A Minibinder for a YbaB/EbfC Family Protein, One Mutant at a Time

The target is a YbaB/EbfC family nucleoid-associated protein from Nocardia.

Target sequence: MSDTDPDAALERMMAKVAATQQELAQVRGNGEALGGQVRVTVDIDGRIADLVLDPALHALHLSDVAAAITAAHTTALSWARAAASEIQRDLHEDPCVAAIAHRTAAGGLRKTLARNEPQPIYPDTEQSHPPQVSESGW

The binder we start from is a 72-residue minibinder.

Starting binder sequence: DAAIIAFLLAFRRSGGFNFAERQALLNILLRRIRRILRRRREGEEENEEEREREDEELQELFHFLLYVLFSQ

In silico complex, binder last:
């Protein structure tokens, strides 16, 4: 692979980004409370994908069950976020990605967003014109 | 470029994106970048100013791609 072709390097990074997104789509986090009587599974957005309640919970006040669900959900979310961070670490450590990410630390995106000009609202999925100045109040 | 930035700003101001919305934005950005790169492989850069403008656009698109990816 020739490093003298920056377009080829960018193609490799785009494939890596797409692959990372596929892995992230499959992230799940699990949490439990009350010795496993409450089990929560969340997706990457923290939505409950599965909730399992043991019948023995009938002996508890509903407030105790609600607190257990909340605790299990919090645990599930922390695991999902940790898994997502691990998946993104490989992309983050790529030298090309790191170099580009550090250059945005000078506020390139913020400078673009801070330009004082109205922003048309139209998602463009086709080839588009040159960049337009945005006005976001950022 | 500016349209993509405006789209990202509008989504951010509306309280964030779920994963499906972020994936859709990433796919839009990826398609735009791929189209530019494919054109370079199949066509020729005959104007140095046009190539420089494309390079700036690619850099901006990739920065936005990373921003969307890492803002989860």
């Amino acid at each position: 692979m020739s490093d003298t072709d920056p377009d080829a390097a960018l193609e490799r990074m785009m494939a890596k980004v797409a692959a990372t997104q596929q892995e992230l789509a499959q992230v799940r986090g699990n949490g439990e409370a009350l010795g496993g009587q409450v089990r929560v599974t969340v997706d990457i957005d923290g939505r409950i994908a599965d909730l399992v309640l043991d019948p023995a919970l009938h002996a508890l006040h509903l407030s105790d069950v609600a607190a257990a669900i909340t605790a299990a959900h919090t645990t599930a979310l922390s695991w999902a976020r940790a898994a997502a961070s691990e998946i993104q670490r490989d992309l983050h450590e790529d030298p090309c990605v790191a170099a580009i990410a550090h250059r945005t630390a000078a506020g390139g995106l913020r400078k673009t967003l801070a330009r004082n000009e109205p922003q048309p609202i139209y998602p463009d999925t086709e080839q588009s014109h040159p960049p337009q100045v945005s006005e976001s109040g950022w | 470029d500016a349209a993509i930035i405006a789209f990202l700003l509008a989504f951010r101001r509306s309280g964030g994106f779920n994963f499906a919305e972020r994936q859709a934005l990433l796919n839009i950005l990826l398609r735009r970048i791929r189209r530019i790169l494919r054109r370079r492989r199949e066509g020729e850069e005959e104007n140095e100013e046009e190539r420089e403008r494309e390079d700036e656009e690619l850099q901006e698109l990739f920065h936005f791609l990373l921003y969307v990816l890492f803002s989860q």

Every structure here is computed, and so is every effect on binding; none of it has been measured, and any of it may be mistaken.

1. Our first reference is the starting design, and the first mutant has leucine in place of Phe19 and aspartate in place of Glu21, both on the binder's second helix. Predicted binding is reduced. In the reference, Phe19 packs against the target's Leu24, Ala25 and Ile44, while its backbone hydrogen-bonds to target Asp45. Leu19 keeps that hydrogen bond but packs only on Ala25. Residue 21 has no steady target contact in either version. The pose also shifts, and binder Leu69 loses target Leu91. Lost nonpolar packing is a reasonable inference for the drop, but two replacements made together can't be separated. The reference stays as it is.

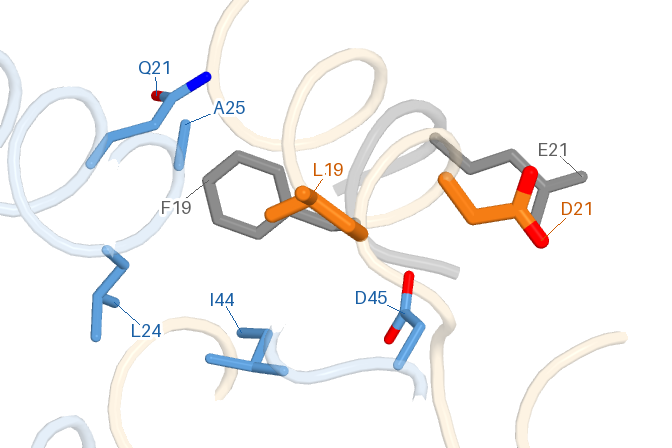
Leucine in place of Phe19 and aspartate in place of Glu21, with the old side chains in gray, the new ones in orange and target residues Gln21, Leu24, Ala25, Ile44 and Asp45 in blue. In every panel, a dashed line is a polar contact in that particular model; only those that persist from model to model count as bonds in the text.

2. The next mutant has arginine in place of Ala6, on the first helix, and alanine in place of Ser14, in the loop that follows. Predicted binding is essentially unchanged, so the starting design remains the reference. Neither position has a steady target contact before or after. Ala6 becomes long and positively charged, and Ser14 loses its hydroxyl, yet the interface doesn't register either change. The likely reason is simply that both side chains sit away from the contact surface.

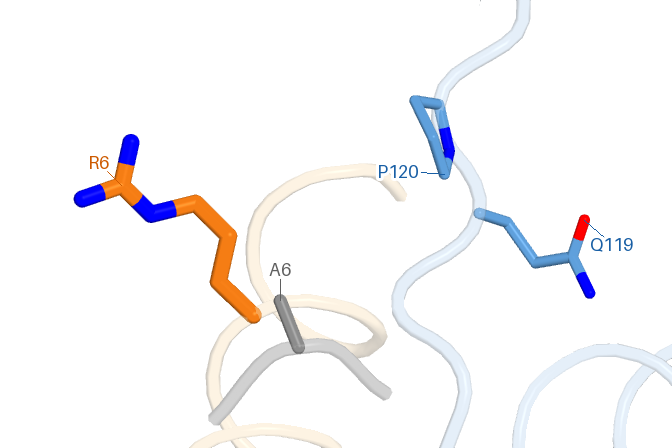
Arginine in place of Ala6, with target residues Gln119 and Pro120.

3. Now we take leucine in place of Phe19 together with arginine in place of Ile33, both on helix 2. This pair is expected to hurt, and it isn't carried forward. Leu19 holds everything Phe19 held: Leu24, Ala25, Ile44 and the backbone hydrogen bond to Asp45. At position 33, isoleucine packs on target Leu10 and Met14; arginine keeps Met14, gives up Leu10 and forms a salt bridge with target Glu11. As the pose shifts, binder Leu26 gains Val17 and Ala18, and Phe62 gains Val17, but Arg34 loses Met14 and Leu37 loses Asp7 and Leu10. One inference is that the new salt bridge doesn't repay the nonpolar packing lost around it. The two replacements remain untangled.

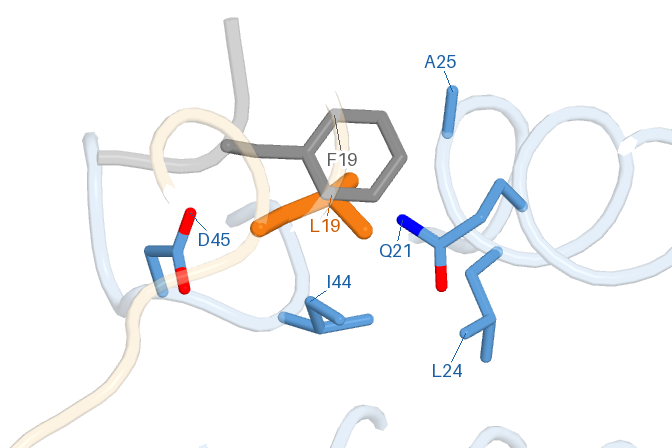
Leucine in place of Phe19, near target residues Gln21, Leu24, Ala25, Ile44 and Asp45.

4. This mutant carries three replacements: leucine in place of Gly16 and threonine in place of Asn18, both in the loop before helix 2, and phenylalanine in place of Leu58 on helix 3. There is a predicted loss, and the reference is kept. Residue 16 has no steady target contact either way. Residue 18 only grazes the target's Asp45 and Arg47, as asparagine or as threonine. Phe58 packs on target Leu10, just as Leu58 does. So the listed contacts barely differ, although the pose shifts, and they don't explain the result or show which replacement is responsible.

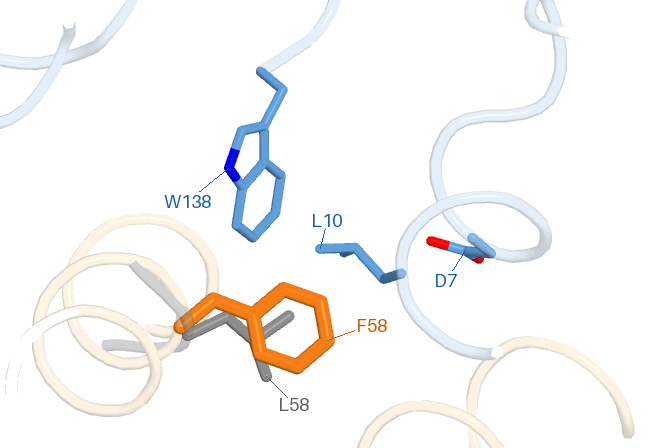
Phenylalanine in place of Leu58, with the old binder laid onto the new pose and target residues Asp7, Leu10 and Trp138 drawn.

5. Here there is a single replacement, methionine in place of Ala3 on the first helix. Predicted binding stays about where it was, and so does the reference. Alanine has no steady contact with the target at this position, and the longer, more flexible methionine finds none either, even though the pose shifts a little around it. A larger nonpolar side chain can add packing only where there is a surface within its reach, which is probably why nothing is gained.

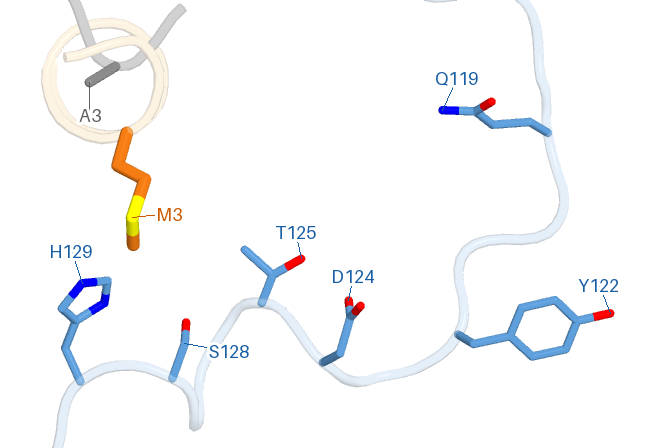
Methionine in place of Ala3, with target residues Gln119, Tyr122, Asp124, Thr125, Ser128 and His129.

6. The next mutant has glutamine in place of Arg22 on helix 2 and alanine in place of Phe62 on helix 3. Predicted binding is improved, and both replacements become part of the new reference. The contacts alone wouldn't have told us so. Phe62 packs on target Leu10, Met13 and Ile100, whereas Ala62 merely brushes Leu10 and Ile100. Binder Leu69 also loses target Gln21, and residue 22 makes no steady contact in either form. Perhaps the bulky aromatic ring is more than this spot needs, but that is an inference, and the gain may owe something to either replacement.

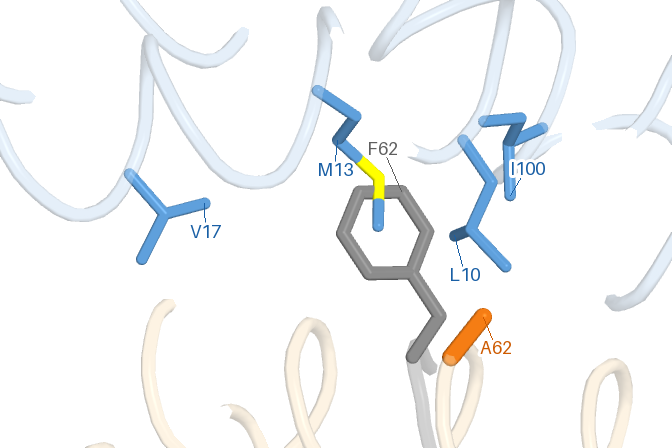
Alanine in place of Phe62, with target residues Leu10, Met13, Val17 and Ile100.

7. Against the new reference, we try leucine in place of Phe19 by itself. This time there is a predicted gain, and Leu19 is carried forward. It keeps Leu24, Ala25, Ile44 and the backbone hydrogen bond to target Asp45, and adds packing on Asp43 and Asp45. Elsewhere, binder Leu26 gains Val17, Leu69 gains Thr20, and Leu66 exchanges Ile100 and Ala101 for Val97. A plausible reading is that a compact nonpolar side chain is enough for this patch when the pose lets it settle fully. The same replacement appeared in two weaker mutants, but there it had a different partner each time and a different background.

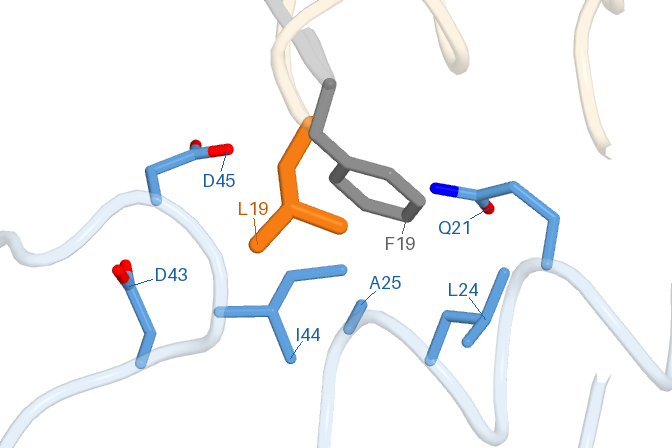
Leucine in place of Phe19, with target residues Gln21, Leu24, Ala25, Asp43, Ile44 and Asp45.

8. One replacement again: tyrosine in place of Phe17, in the loop just ahead of helix 2. Predicted binding is greatly reduced, and the reference stands. Phe17 has no steady target contact, and Tyr17 only skims target Asp45. The shifted pose brings gains, with Leu66 packing on Ala101 and Gln72 hydrogen-bonding to Gln88. It also brings losses: Leu19 leaves Asp43, Leu26 leaves Val17 and Leu66 leaves Val97. These mixed changes don't account for so large a drop. The replacement adds just one hydroxyl to the ring, so a polar group in an unsuitable place is a possible cause, no more than that.

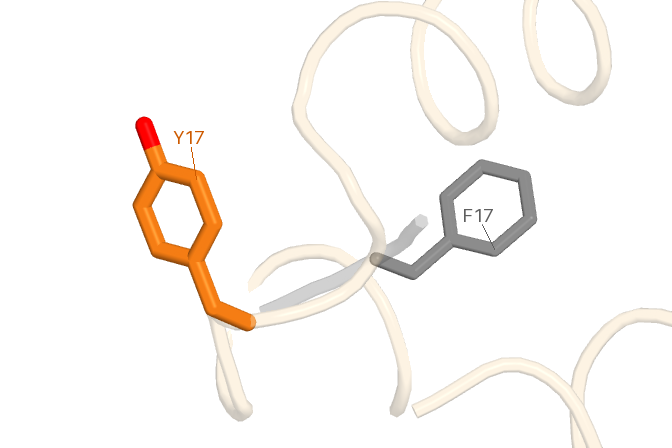
Tyrosine in place of Phe17, with the old binder laid onto the new pose and no target residue close enough to be drawn.

9. This mutant has arginine in place of Phe7 on helix 1, leucine in place of Ile33 on helix 2, and methionine in place of Leu69 on helix 3. The set is expected to help, and all three replacements enter the reference. Residue 7 has no steady target contact before or after. Leu33 keeps target Met14 but lets go of Leu10. Met69 preserves the whole of Leu69's role: packing on Val17, Thr20, Gln21 and Leu91, plus a backbone hydrogen bond to Gln88. Nearby, Gln22 now packs on Gln21, Leu37 on Met14 and Leu66 on Ala101. Added packing may explain the gain, but no single replacement can claim it.

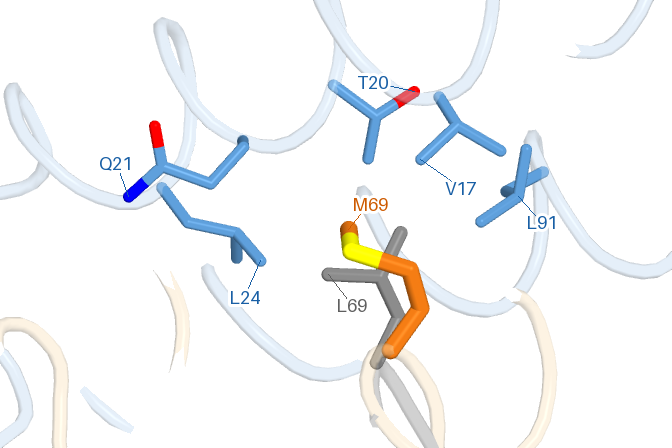
Methionine in place of Leu69, with the old binder laid onto the new pose and target residues Val17, Thr20, Gln21, Leu24 and Leu91 drawn.

10. Next come leucine in place of Asn18 in the loop, arginine in place of Leu33 on helix 2, and glutamate in place of Phe64 on helix 3. Predicted binding is reduced, and none of the three is kept. Arg33 looks busy: it forms salt bridges with target Asp7 and Glu11 and packs on Leu10, Glu11 and Met14. Leu18 packs on Asp45, which Asn18 only grazed. Glu64, however, loses Phe64's packing on target Leu109, and Leu37 loses Asp7. A charged side chain is a poor match for nonpolar Leu109, which may contribute, though the three effects can't be divided.

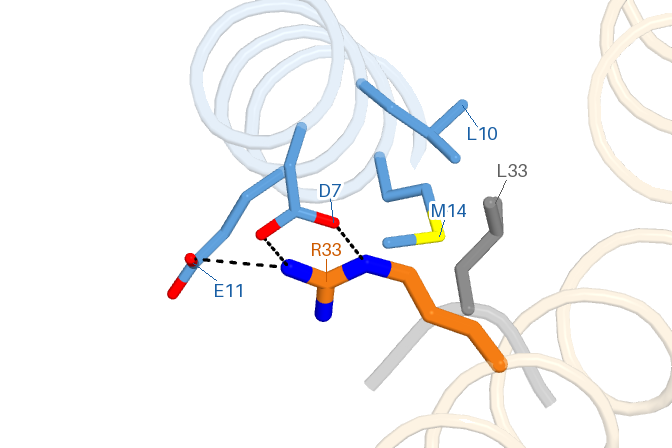
Arginine in place of Leu33, with target residues Asp7, Leu10, Glu11 and Met14.

11. We stay with position 64 and put isoleucine in place of Phe64, along with leucine in place of Ile5 on helix 1. Predicted binding holds level, and the reference is retained. Residue 5 has no steady target contact in either form. Ile64, smaller than phenylalanine, no longer reaches target Leu109. Losing that contact therefore carries no visible penalty here, which suggests that it contributes little, unless the change at position 5 is masking a cost.

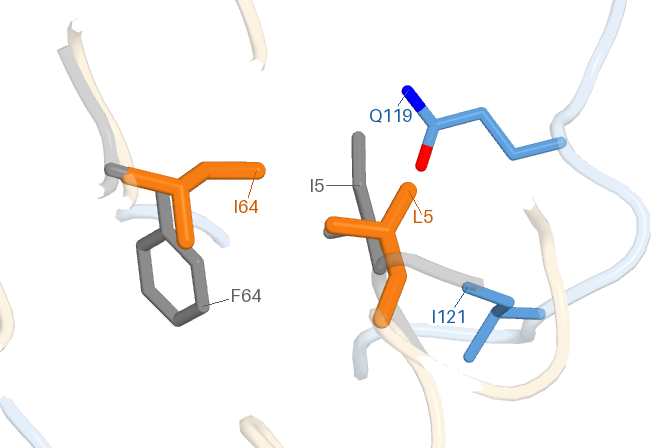
Leucine in place of Ile5 and isoleucine in place of Phe64, with the old binder laid onto the new pose and target residues Gln119 and Ile121 drawn.

12. Phenylalanine in place of Leu58 returns, now without companions. A large predicted loss follows, and Leu58 stays in the reference. Phe58 still packs on target Leu10, so its own contact survives. Its neighbours fare less well: Leu37 loses Leu10, and Leu66 loses Met13. The inference is one of size, with the larger ring disturbing the packing around it. Because this replacement stands alone, the loss belongs to it, at least in this background.

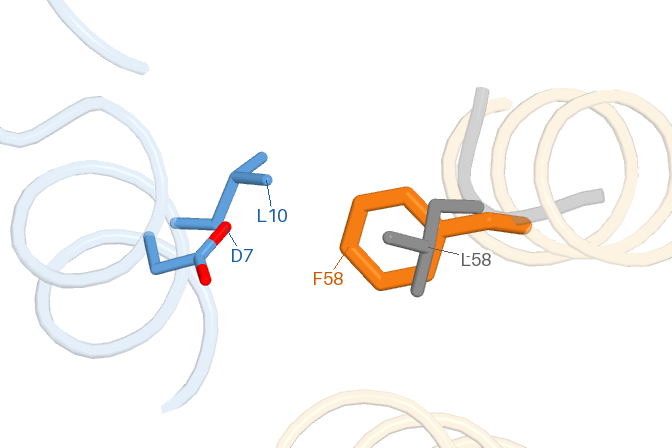
Phenylalanine in place of Leu58, with target residues Asp7 and Leu10.

13. The loop pair from that earlier triple gets its own test: leucine in place of Gly16 and threonine in place of Asn18. Predicted binding is unaffected, and the reference doesn't move. Residue 16 remains without a steady target contact. Thr18 still brushes target Asp45 but no longer touches Arg47. Such faint contacts probably carry little weight, so swapping one small polar side chain for another changes little.

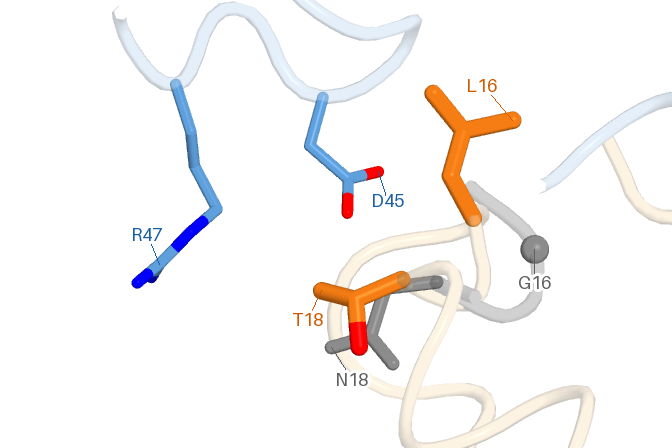
Threonine in place of Asn18 and leucine in place of Gly16, with target residues Asp45 and Arg47.

14. This mutant has leucine in place of Glu60 on helix 3 and histidine in place of Gln72 at the binder's C-terminal end. There is no clear predicted change, so neither is adopted. Glu60 packs on target Leu109, while Leu60 barely reaches it. Gln72 grazes target Ser128, whereas His72 packs on Ile44 and hydrogen-bonds to Asp45. The new contacts look attractive, yet they bring no predicted advantage; perhaps the gain at one position offsets the loss at the other.

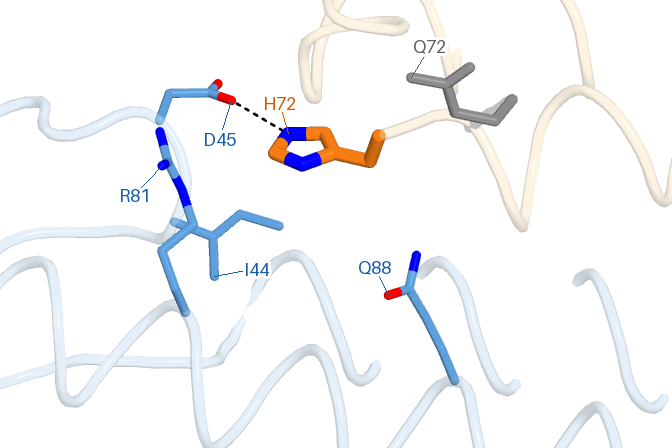
Histidine in place of Gln72, with the old binder laid onto the new pose and target residues Ile44, Asp45, Arg81 and Gln88 drawn.

15. Three replacements come together here: serine in place of Asp1 at the N-terminus, arginine in place of Ala6 on helix 1, and leucine in place of Gly16 in the loop. Predicted binding is again much the same, and the reference is untouched. None of these positions has a steady target contact, before or after. Charge is removed at one and added at another, yet the prediction hardly responds, as we'd expect of side chains remote from the target.

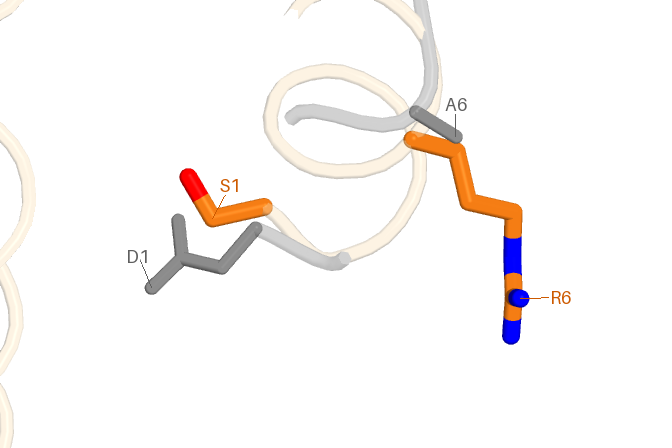
Arginine in place of Ala6 and serine in place of Asp1, with the old binder laid onto the new pose and no target residue close enough to be drawn.

16. Histidine in place of Leu66, on helix 3, is the only replacement in this mutant. Predicted binding falls sharply, and Leu66 is kept. Leu66 packs on target Met13, Val97 and Ala101, all nonpolar. His66 loses all three and only grazes Thr104. The damage spreads, too: Leu19 loses Asp45, Leu58 loses Leu10, and Met69 loses its backbone hydrogen bond to Gln88. A polar ring is poorly suited to a nonpolar patch, which is the likely reason.

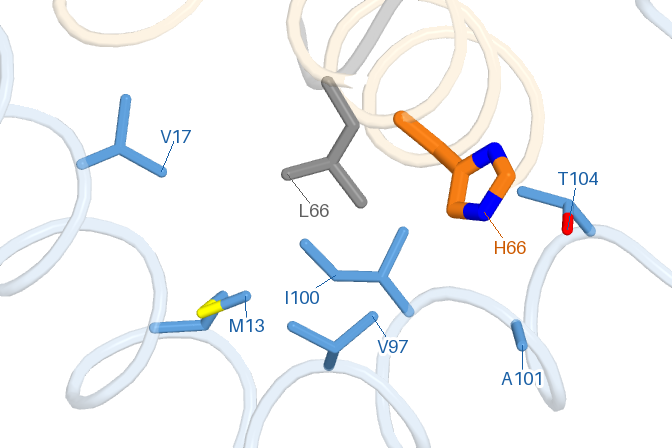
Histidine in place of Leu66, with target residues Met13, Val17, Val97, Ile100, Ala101 and Thr104.

The best design overall is the mutant from paragraph 9. It carries arginine at 7, leucine at 19, glutamine at 22, leucine at 33, alanine at 62 and methionine at 69, and its predicted binding is far better than that of the starting design.

Final binder sequence: DAAIIARLLAFRRSGGFNLAEQQALLNILLRRLRRILRRRREGEEENEEEREREDEELQELAHFLLYVMFSQ

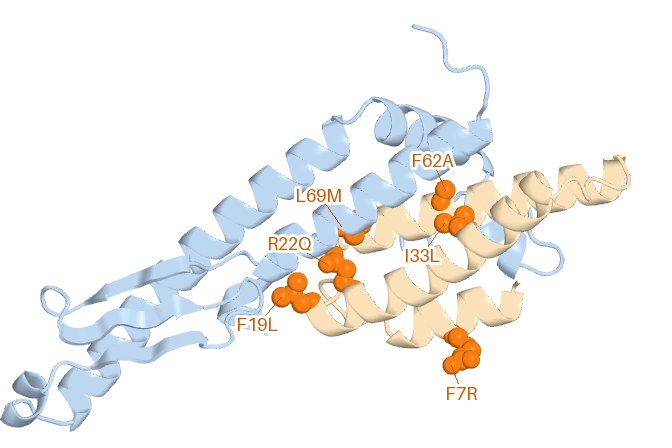
The whole final complex, with the target in pale blue, the binder in pale orange and the side chains that differ from the start as orange spheres.

So what does this target want from a binder? The predictions favor two helices presenting a mostly nonpolar face. On helix 2, leucines at 19, 26, 30, 33 and 37 run along target residues from Ala25 to Asp7, with Arg40 and Arg41 pairing with the acidic Asp7 and Glu11. On helix 3, Leu58, Leu65, Leu66, Met69 and Phe70 cover target Leu10, Met13, Val17, Val97 and Leu91.

Fit matters as much as greasiness. Position 58 favors leucine over the larger phenylalanine, and position 66 needs a nonpolar side chain, not histidine. Leucine at 19 is favored in the later background, though not in the earlier pairings. Alanine at 62 and methionine at 69 look acceptable, but each arrived with company. Arginine at 33 is best avoided for now: both mutants carrying it are predicted to be weaker despite new salt bridges, though other replacements were present each time.

Finally, contact counts mislead. Phe17 touches nothing steadily, yet tyrosine there is predicted to be costly, while changes at 3, 6 and 16 seem to be tolerated. The predictions favor protecting the nonpolar core and spending charge at its acidic edge.